The target is PTS sugar transporter subunit IIB.

Target sequence: MRILLTCCMGMSTSLLVESMHQTAKKHHQEHQIWCIDQEQVEKEVQHCDVLLLGPQIRHTYKRLYKAYASFVPVIMIDAQAYGRLDGEMVLNQAMEAIRQYKENGNYLDFNEEEWKV

Starting minibinder sequence: GQKRIKELLEMVLERFKGINKEEFDDFMTYKMLFAKIANATKADLAEMERIRKKMPILFSLLDQLYAAIMEERANN

Predicted structure:
């Protein structure tokens, strides 16, 4: 699966991607997992199966969802998993989002009430 | 290499199991400040240093892990 993360540039996202890679290796899974800064999302989003947003750019979620959710699932990374570098939880979150998206015909119906306020 | 990265990551993850809510919140603050490091104020840098000093073993492991990842990528 092709899993694209976007967040603020920095060490934290690189470490999370590595944690996800180590989880994939442990389970004998092959995934493409990479991160970019948010300014490059437009160029890369058509090459992924899921777009994951870090909690530090939470304010961009509505805009990115409106722009891309008709093409790929767009999800917020769980804040506890992000902070603790829990690559297993994030990888599972990504895979579930892709599975649901494929079953629902290229659309995840994210209820705005789940993340308002 | 890859074996060193795996070992360092395991040590980091084990350390995260033992941190309390205040330490977790401080770590999240550090991540936010680091993300804007190019435009960080003197107060931001002082806060980052304060957080590092509270959790010196965790940050030592994180620094080593990041260096190991960067070294592995440079060997391509």
């Amino acid at each position: 699966m092709r899993i694209l993360l976007t967040c603020c540039m920095g060490m934290s996202t690189s470490l999370l991607v590595e944690s996800m890679h180590q989880t994939a290796k442990k389970h004998h899974q092959e995934h493409q997992i990479w991160c970019i800064d948010q300014e490059q999302v437009e160029k890369e989003v058509q090459h992924c199966d899921v777009l994951l947003l870090g909690p530090q750019i939470r304010h961009t979620y509505k805009r990115l969802y409106k722009a891309y959710a008709s093409f790929v699932p767009v999800i917020m990374i769980d804040a506890q998993a992000y902070g603790r570098l829990d690559g297993e939880m994030v990888l599972n979150q990504a895979m579930e989002a892709i599975r649901q998206y494929k079953e629902n015909g290229n659309y995840l119906d994210f209820n705005e009430e789940e993340w308002k306020v | 290499g890859q074996k060193r990265i795996k070992e360092l990551l395991e040590m980091v993850l084990e350390r995260f199991k033992g941190i309390n809510k205040e330490e977790f919140d401080d770590f999240m603050t550090y991540k936010m400040l680091f993300a804007k490091i190019a435009n960080a104020t003197k107060a931001d840098l002082a806060e980052m240093e304060r957080i590092r000093k509270k959790m010196p073993i965790l940050f030592s492991l994180l620094d080593q892990l990041y260096a190991a990842i960067m070294e592995e990528r440079a060997n391509n």

All structures and binding effects described here are computed estimates that would need confirming by experiment.

## Round 1: I5V

With I5V included, the binder was predicted to track the starting design closely. Ile5, in the binder's first helix, rested against target Glu18, and the smaller valine kept that contact. The extra carbon apparently mattered little, and the starting design remained the incumbent.

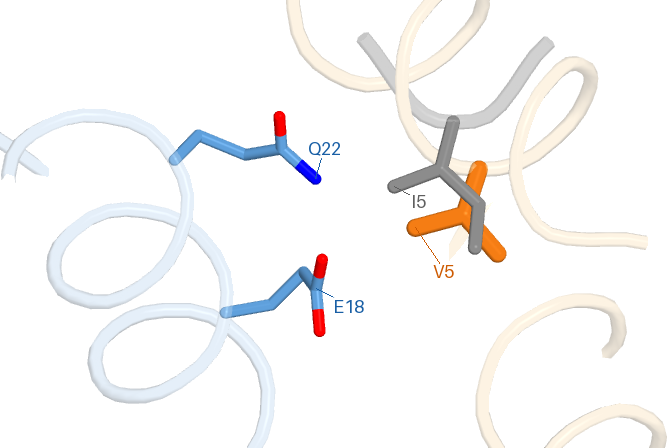
I5V beside target Glu18 and Gln22, with the old side chain in gray, the new one in orange and target residues in blue. Each close-up shows one of several predicted models, with close polar atoms joined by dashes; the discussion ignores those that don't recur across predictions.

## Round 2: Q2S/L13Y

The predicted grip of the Q2S/L13Y variant loosened sharply. In helix 1, binder Gln2 had only grazed target Glu18, Gln22 and Lys25, while Leu13 had made a hydrophobic contact with target Leu85. A bulky tyrosine may have fitted poorly there, but the variant could not be placed reliably on the target, and neither mutation was tested alone. Both were dropped.

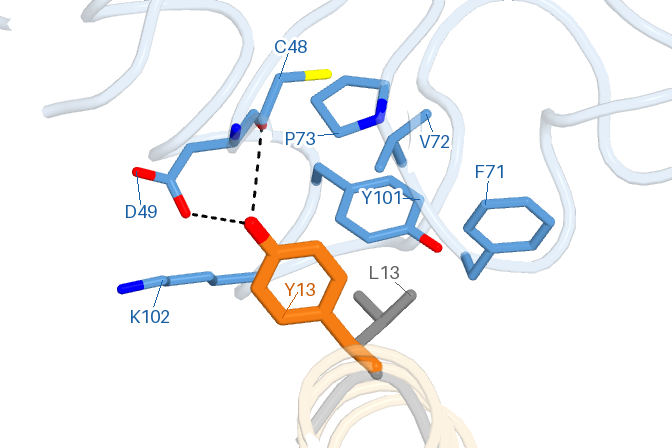
L13Y, with the old binder overlaid on the new pose and target residues including Phe71, Val72 and Tyr101.

## Round 3: I19L

Computed binding by the I19L variant trailed that of the incumbent. Ile19 sat in a binder loop and just brushed target Arg84. The leucine version gave no trustworthy bound structure and was set aside, a result that so faint a contact does not explain.

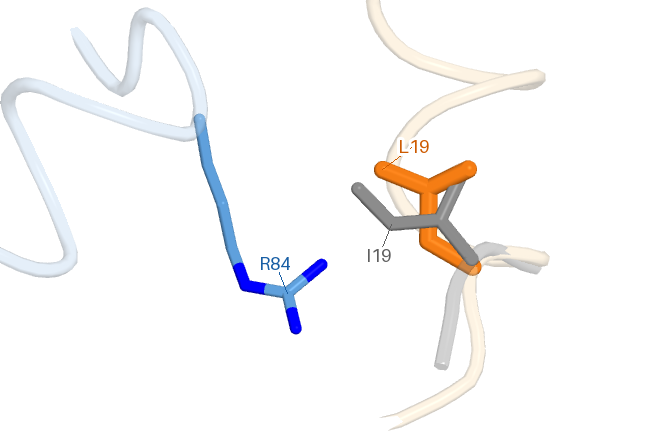
I19L near target Arg84.

## Round 4: L9I

Our model suggested that L9I severely hindered recognition of the target. Binder Leu9, in helix 1, had nestled against target Ser19 and Gln22; with isoleucine, the binder's placement became uncertain. Isoleucine branches closer to the backbone, which may have spoiled the fit despite its identical size. Leu9 stayed.

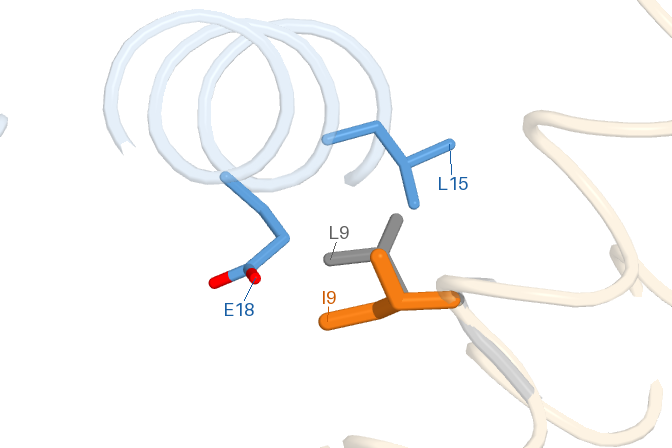
L9I with target Leu15 and Glu18, the old binder overlaid on the new pose.

## Round 5: K31Y

With K31Y in place, the binder was expected to outbind the incumbent. Lys31, in binder helix 2, had lain against target Ser12 and Tyr82 and hydrogen-bonded to the backbone of Tyr82 and Gly83, while its own backbone bonded to target Gln56. Of these bonds, Tyr31 kept only the one to Gly83, but it packed against target Met11, Ser12 and Gly83.

Nearby, binder Tyr30 gained contact with target Met11, and binder Phe27 lost its packing on Gly83. Tyrosine probably suited the site by pairing a broad ring with a hydrogen-bonding tip. K31Y was carried forward.

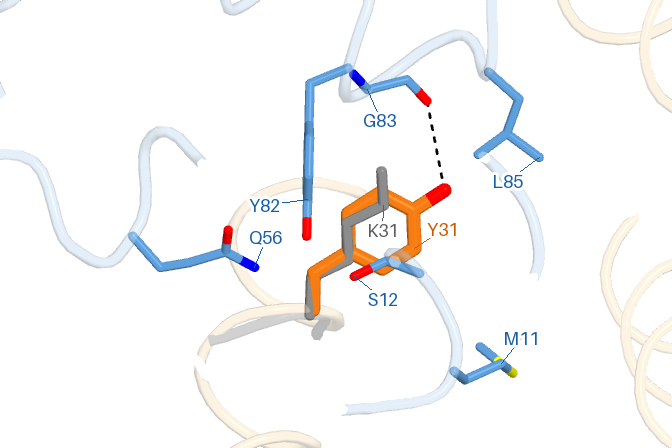
K31Y among target Met11, Ser12, Gln56, Tyr82, Gly83 and Leu85.

## Round 6: Y31L

The modelled grip of the Y31L variant loosened greatly, and no dependable bound arrangement emerged. Leucine lacks the reach and polar tip of both tyrosine and lysine, so it may have failed to engage the backbone of target Gly83. The binder kept Tyr31.

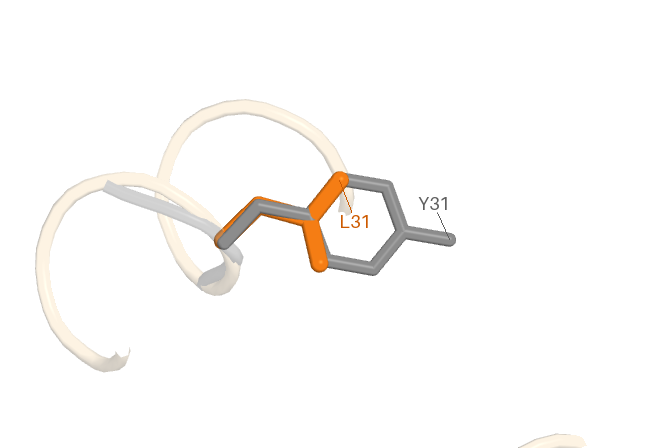
Y31L, with the old binder overlaid on the new pose.

## Round 7: L13Q/L62M

Predicted binding by the L13Q/L62M variant fell short of the incumbent's. Binder Gln13 traded leucine's packing on target Leu85 for hydrogen bonds to target Ser19 and the Leu85 backbone. In helix 4, binder Met62 only skimmed target Leu15, much as leucine had.

Among other shifts, binder Leu9 gained contact with Leu85 while Phe16 lost it, and binder Tyr31 lost its bond to target Gly83. The new polar contacts may not have repaid those losses, although the two mutations' effects could not be separated. The pair was not kept.

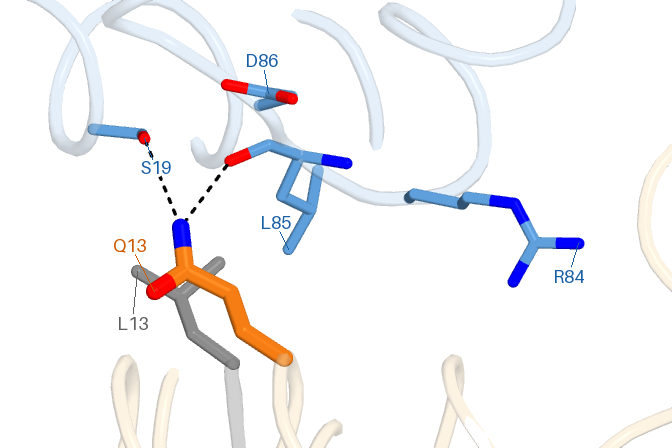
L13Q with target Ser19, Arg84, Leu85 and Asp86.

## Round 8: F34E/L62M

Our model suggested that F34E/L62M greatly enhanced recognition of the target. Binder Phe34, in helix 2, had simply leaned on target Met11. Glu34 packed against target Gly10 and Met11 and hydrogen-bonded to the backbone of Met11 and Ser12, as well as to the Ser12 side chain. These residues begin a target helix, where exposed backbone NH groups typically welcome a negative charge.

Binder Met62 now packed against target Met11 and Leu15, where leucine had made only marginal contact with the target. Binder Met28 also moved from target Tyr82 to Pro55. The glutamate's bonds are an appealing explanation, but neither mutation was tested alone. Both entered the incumbent.

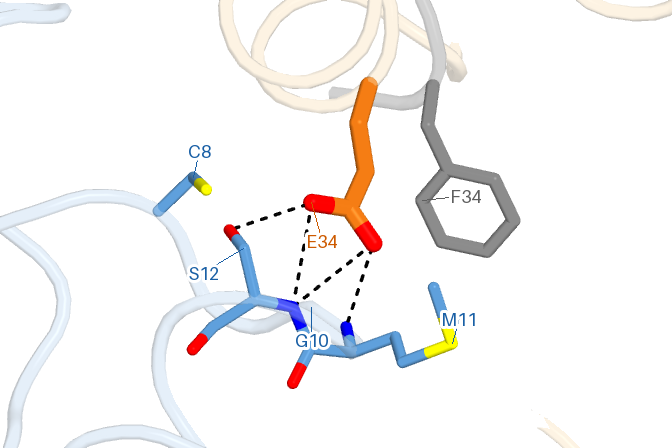
F34E with target Cys8, Gly10, Met11 and Ser12.

## Round 9: V12I/F16Y

Carrying V12I/F16Y, the binder was predicted to underperform the incumbent. Both helix 1 positions kept their contacts: residue 12 hardly reached target Leu85, and residue 16 lay against target Arg84 and Leu85, its backbone bonded to Arg84. However, binder Tyr31 lost its bond to target Gly83, perhaps because the added bulk nudged the binder along this loop. Neither mutation was retained.

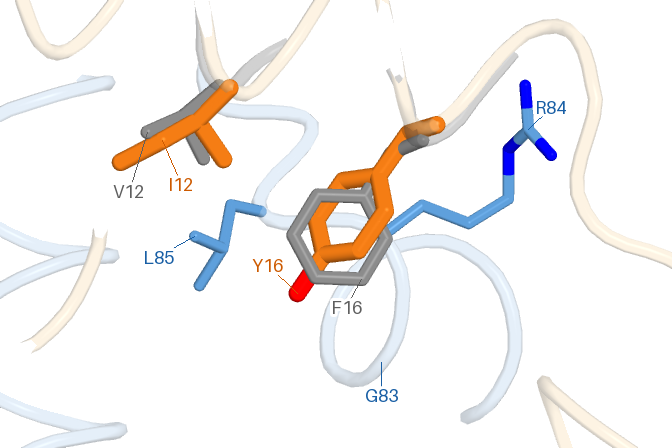
V12I/F16Y beside target Gly83, Arg84 and Leu85.

## Round 10: D63E

The computed grip of the D63E variant neither tightened nor loosened appreciably. Either acid at this helix 4 position made only glancing contact with target Met11, so the extra length seemed to offer nothing. The binder kept Asp63.

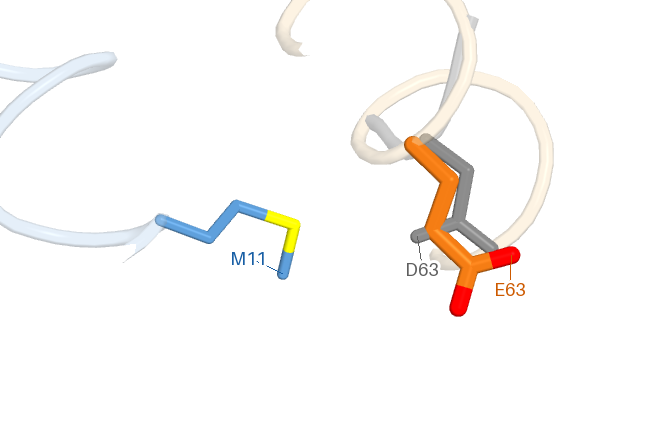
D63E near target Met11.

## Round 11: Y66H

Predicted binding by the Y66H variant resembled that of the incumbent. Binder Tyr66, in helix 4, had packed against target Met11 and Ser14. Histidine kept only Met11, while binder Ile69 gained contact with target Leu15. A smaller ring appeared adequate, but the incumbent stood.

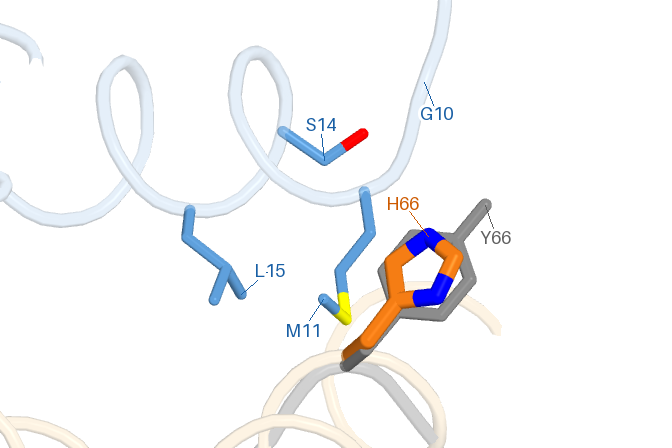
Y66H with target Gly10, Met11, Ser14 and Leu15.

## Round 12: K6E

Our model suggested that K6E had little effect on recognition. Binder Lys6, in helix 1, scarcely reached target Gln22 in the incumbent. Glu6 packed against it and formed a salt bridge with target Lys25. Salt bridges often gain little once the cost of shedding water is paid, which may explain the tie. The mutation was not adopted.

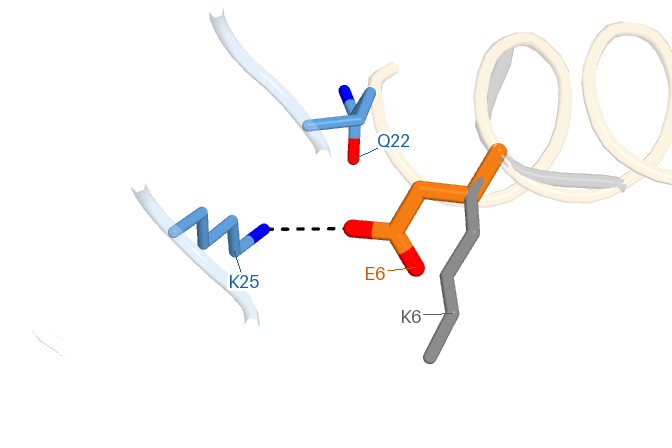
K6E beside target Gln22 and Lys25.

## Round 13: Y66T

With Y66T included, the binder was expected to underperform the incumbent. Thr66 touched target Met11 but lost Ser14, as histidine had. This time, binder Glu34 also lost its hydrogen bonds to target Ser12. A ring at position 66 may help support that network in a way the short, branched threonine cannot. Tyr66 stayed.

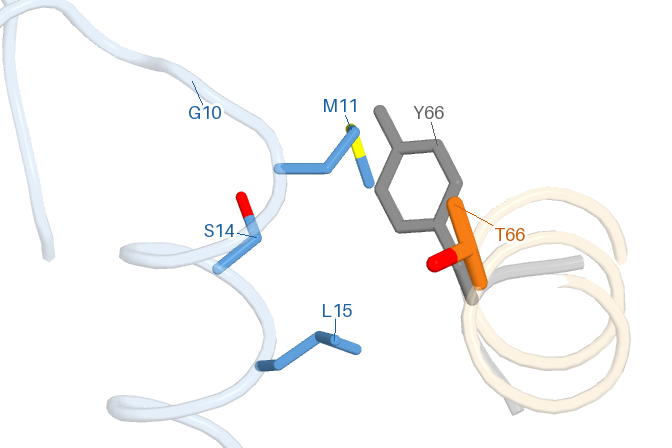
Y66T with target Gly10, Met11, Ser14 and Leu15.

## Round 14: L13D/E34S

The predicted grip of the L13D/E34S variant weakened drastically. Binder Asp13 gave up packing on target Leu85 for a salt bridge with target Arg84. Binder Ser34 made no lasting contact, forfeiting glutamate's bonds to target Met11 and Ser12, and binder Tyr31 lost its bond to target Gly83. Serine was probably too short and aspartate a poor partner for Leu85, but either could have dominated. Both were discarded.

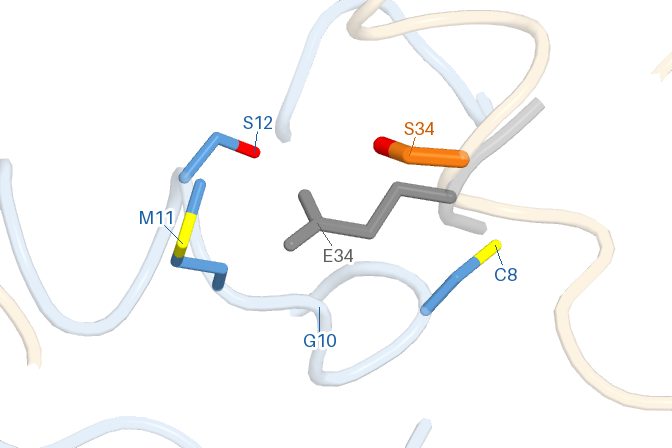
E34S with target Cys8, Gly10, Met11 and Ser12.

## Round 15: F27V

Computed binding by the F27V variant surpassed that of the incumbent. Both side chains at this helix 2 position merely brushed target Gly83, so the benefit was probably indirect. Binder Phe16 gained packing on Gly83, binder Met32 reached target Pro55, and binder Gln2 hydrogen-bonded to target Gln22. Removing the large ring may have let neighbouring residues settle closer. F27V was carried forward.

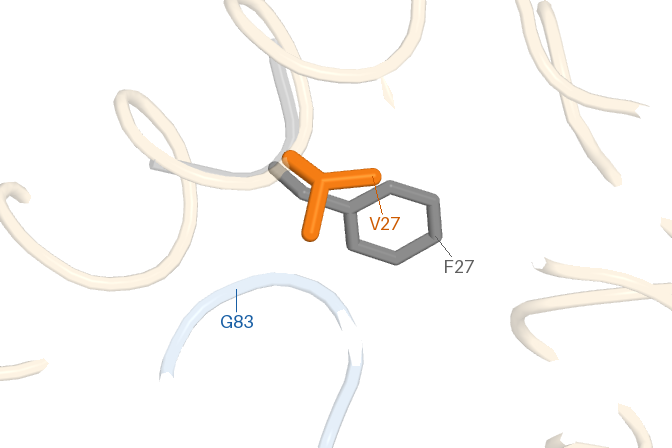
F27V near target Gly83.

## Round 16: F16Y/E34D

Our model suggested that F16Y/E34D hindered recognition of the target. Binder Tyr16 added a hydrogen bond to the backbone of target Gly83, but binder Tyr31 lost its own, as in the earlier variant containing F16Y. Binder Asp34 kept only the backbone bond to target Met11, losing glutamate's packing and its bonds to target Ser12, presumably for lack of reach. Either change could have contributed, and neither was kept.

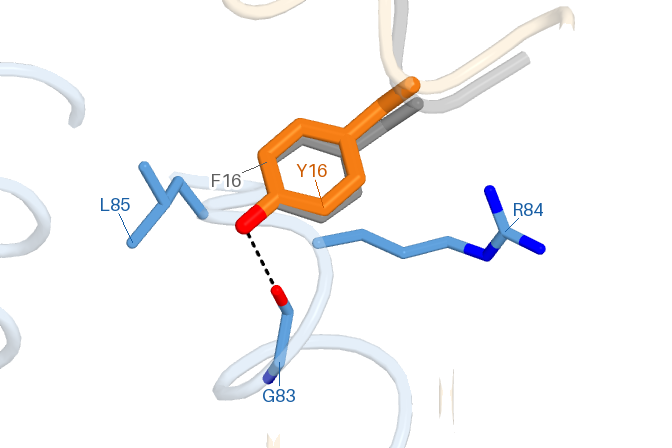
F16Y beside target Gly83, Arg84 and Leu85.

## What this target wants

The best design combined F27V/K31Y/F34E/L62M and was predicted to bind far better than the start, with a confidently modelled interface.

Final sequence: GQKRIKELLEMVLERFKGINKEEFDDVMTYYMLEAKIANATKADLAEMERIRKKMPILFSLMDQLYAAIMEERANN

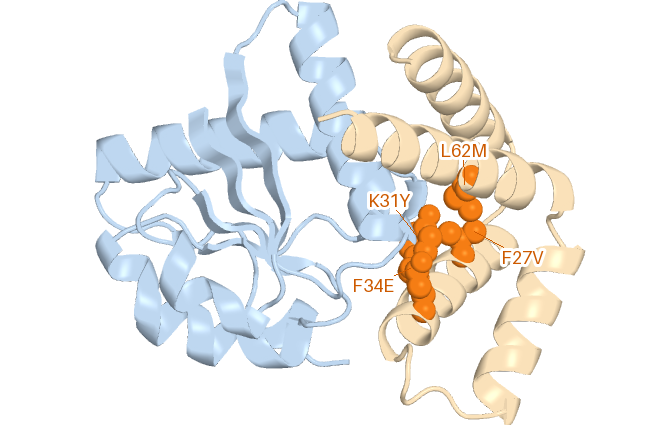
The final complex, with the target in pale blue, the binder in pale orange and side chains that differ from the start as orange spheres.

The predictions favor two hydrogen-bonding anchors on binder helix 2: a glutamate at 34, long enough to reach target Met11 and Ser12, and a tyrosine at 31 that packs while bonding to the backbone of target Gly83. Around these, they favor largely hydrophobic packing. Binder Leu9 meets target Ser19 and Gln22, binder Leu13, Phe16 and Phe24 cover the target's Gly83 to Leu85 stretch, and binder Met62, Leu65, Tyr66 and Ile69 surround target Leu15. Valine is preferred to phenylalanine at 27, and either tyrosine or histidine serves at 66.

The predictions argue against isoleucine at binder position 9, leucine at 19 or 31, and threonine at 66. Less certainly, since they came only in pairs, they disfavor replacing Leu13 with polar or bulky residues, shortening Glu34 and putting tyrosine at 16. In these models, an added hydrogen bond or salt bridge was no guarantee of improvement, particularly when existing contacts were lost along the way.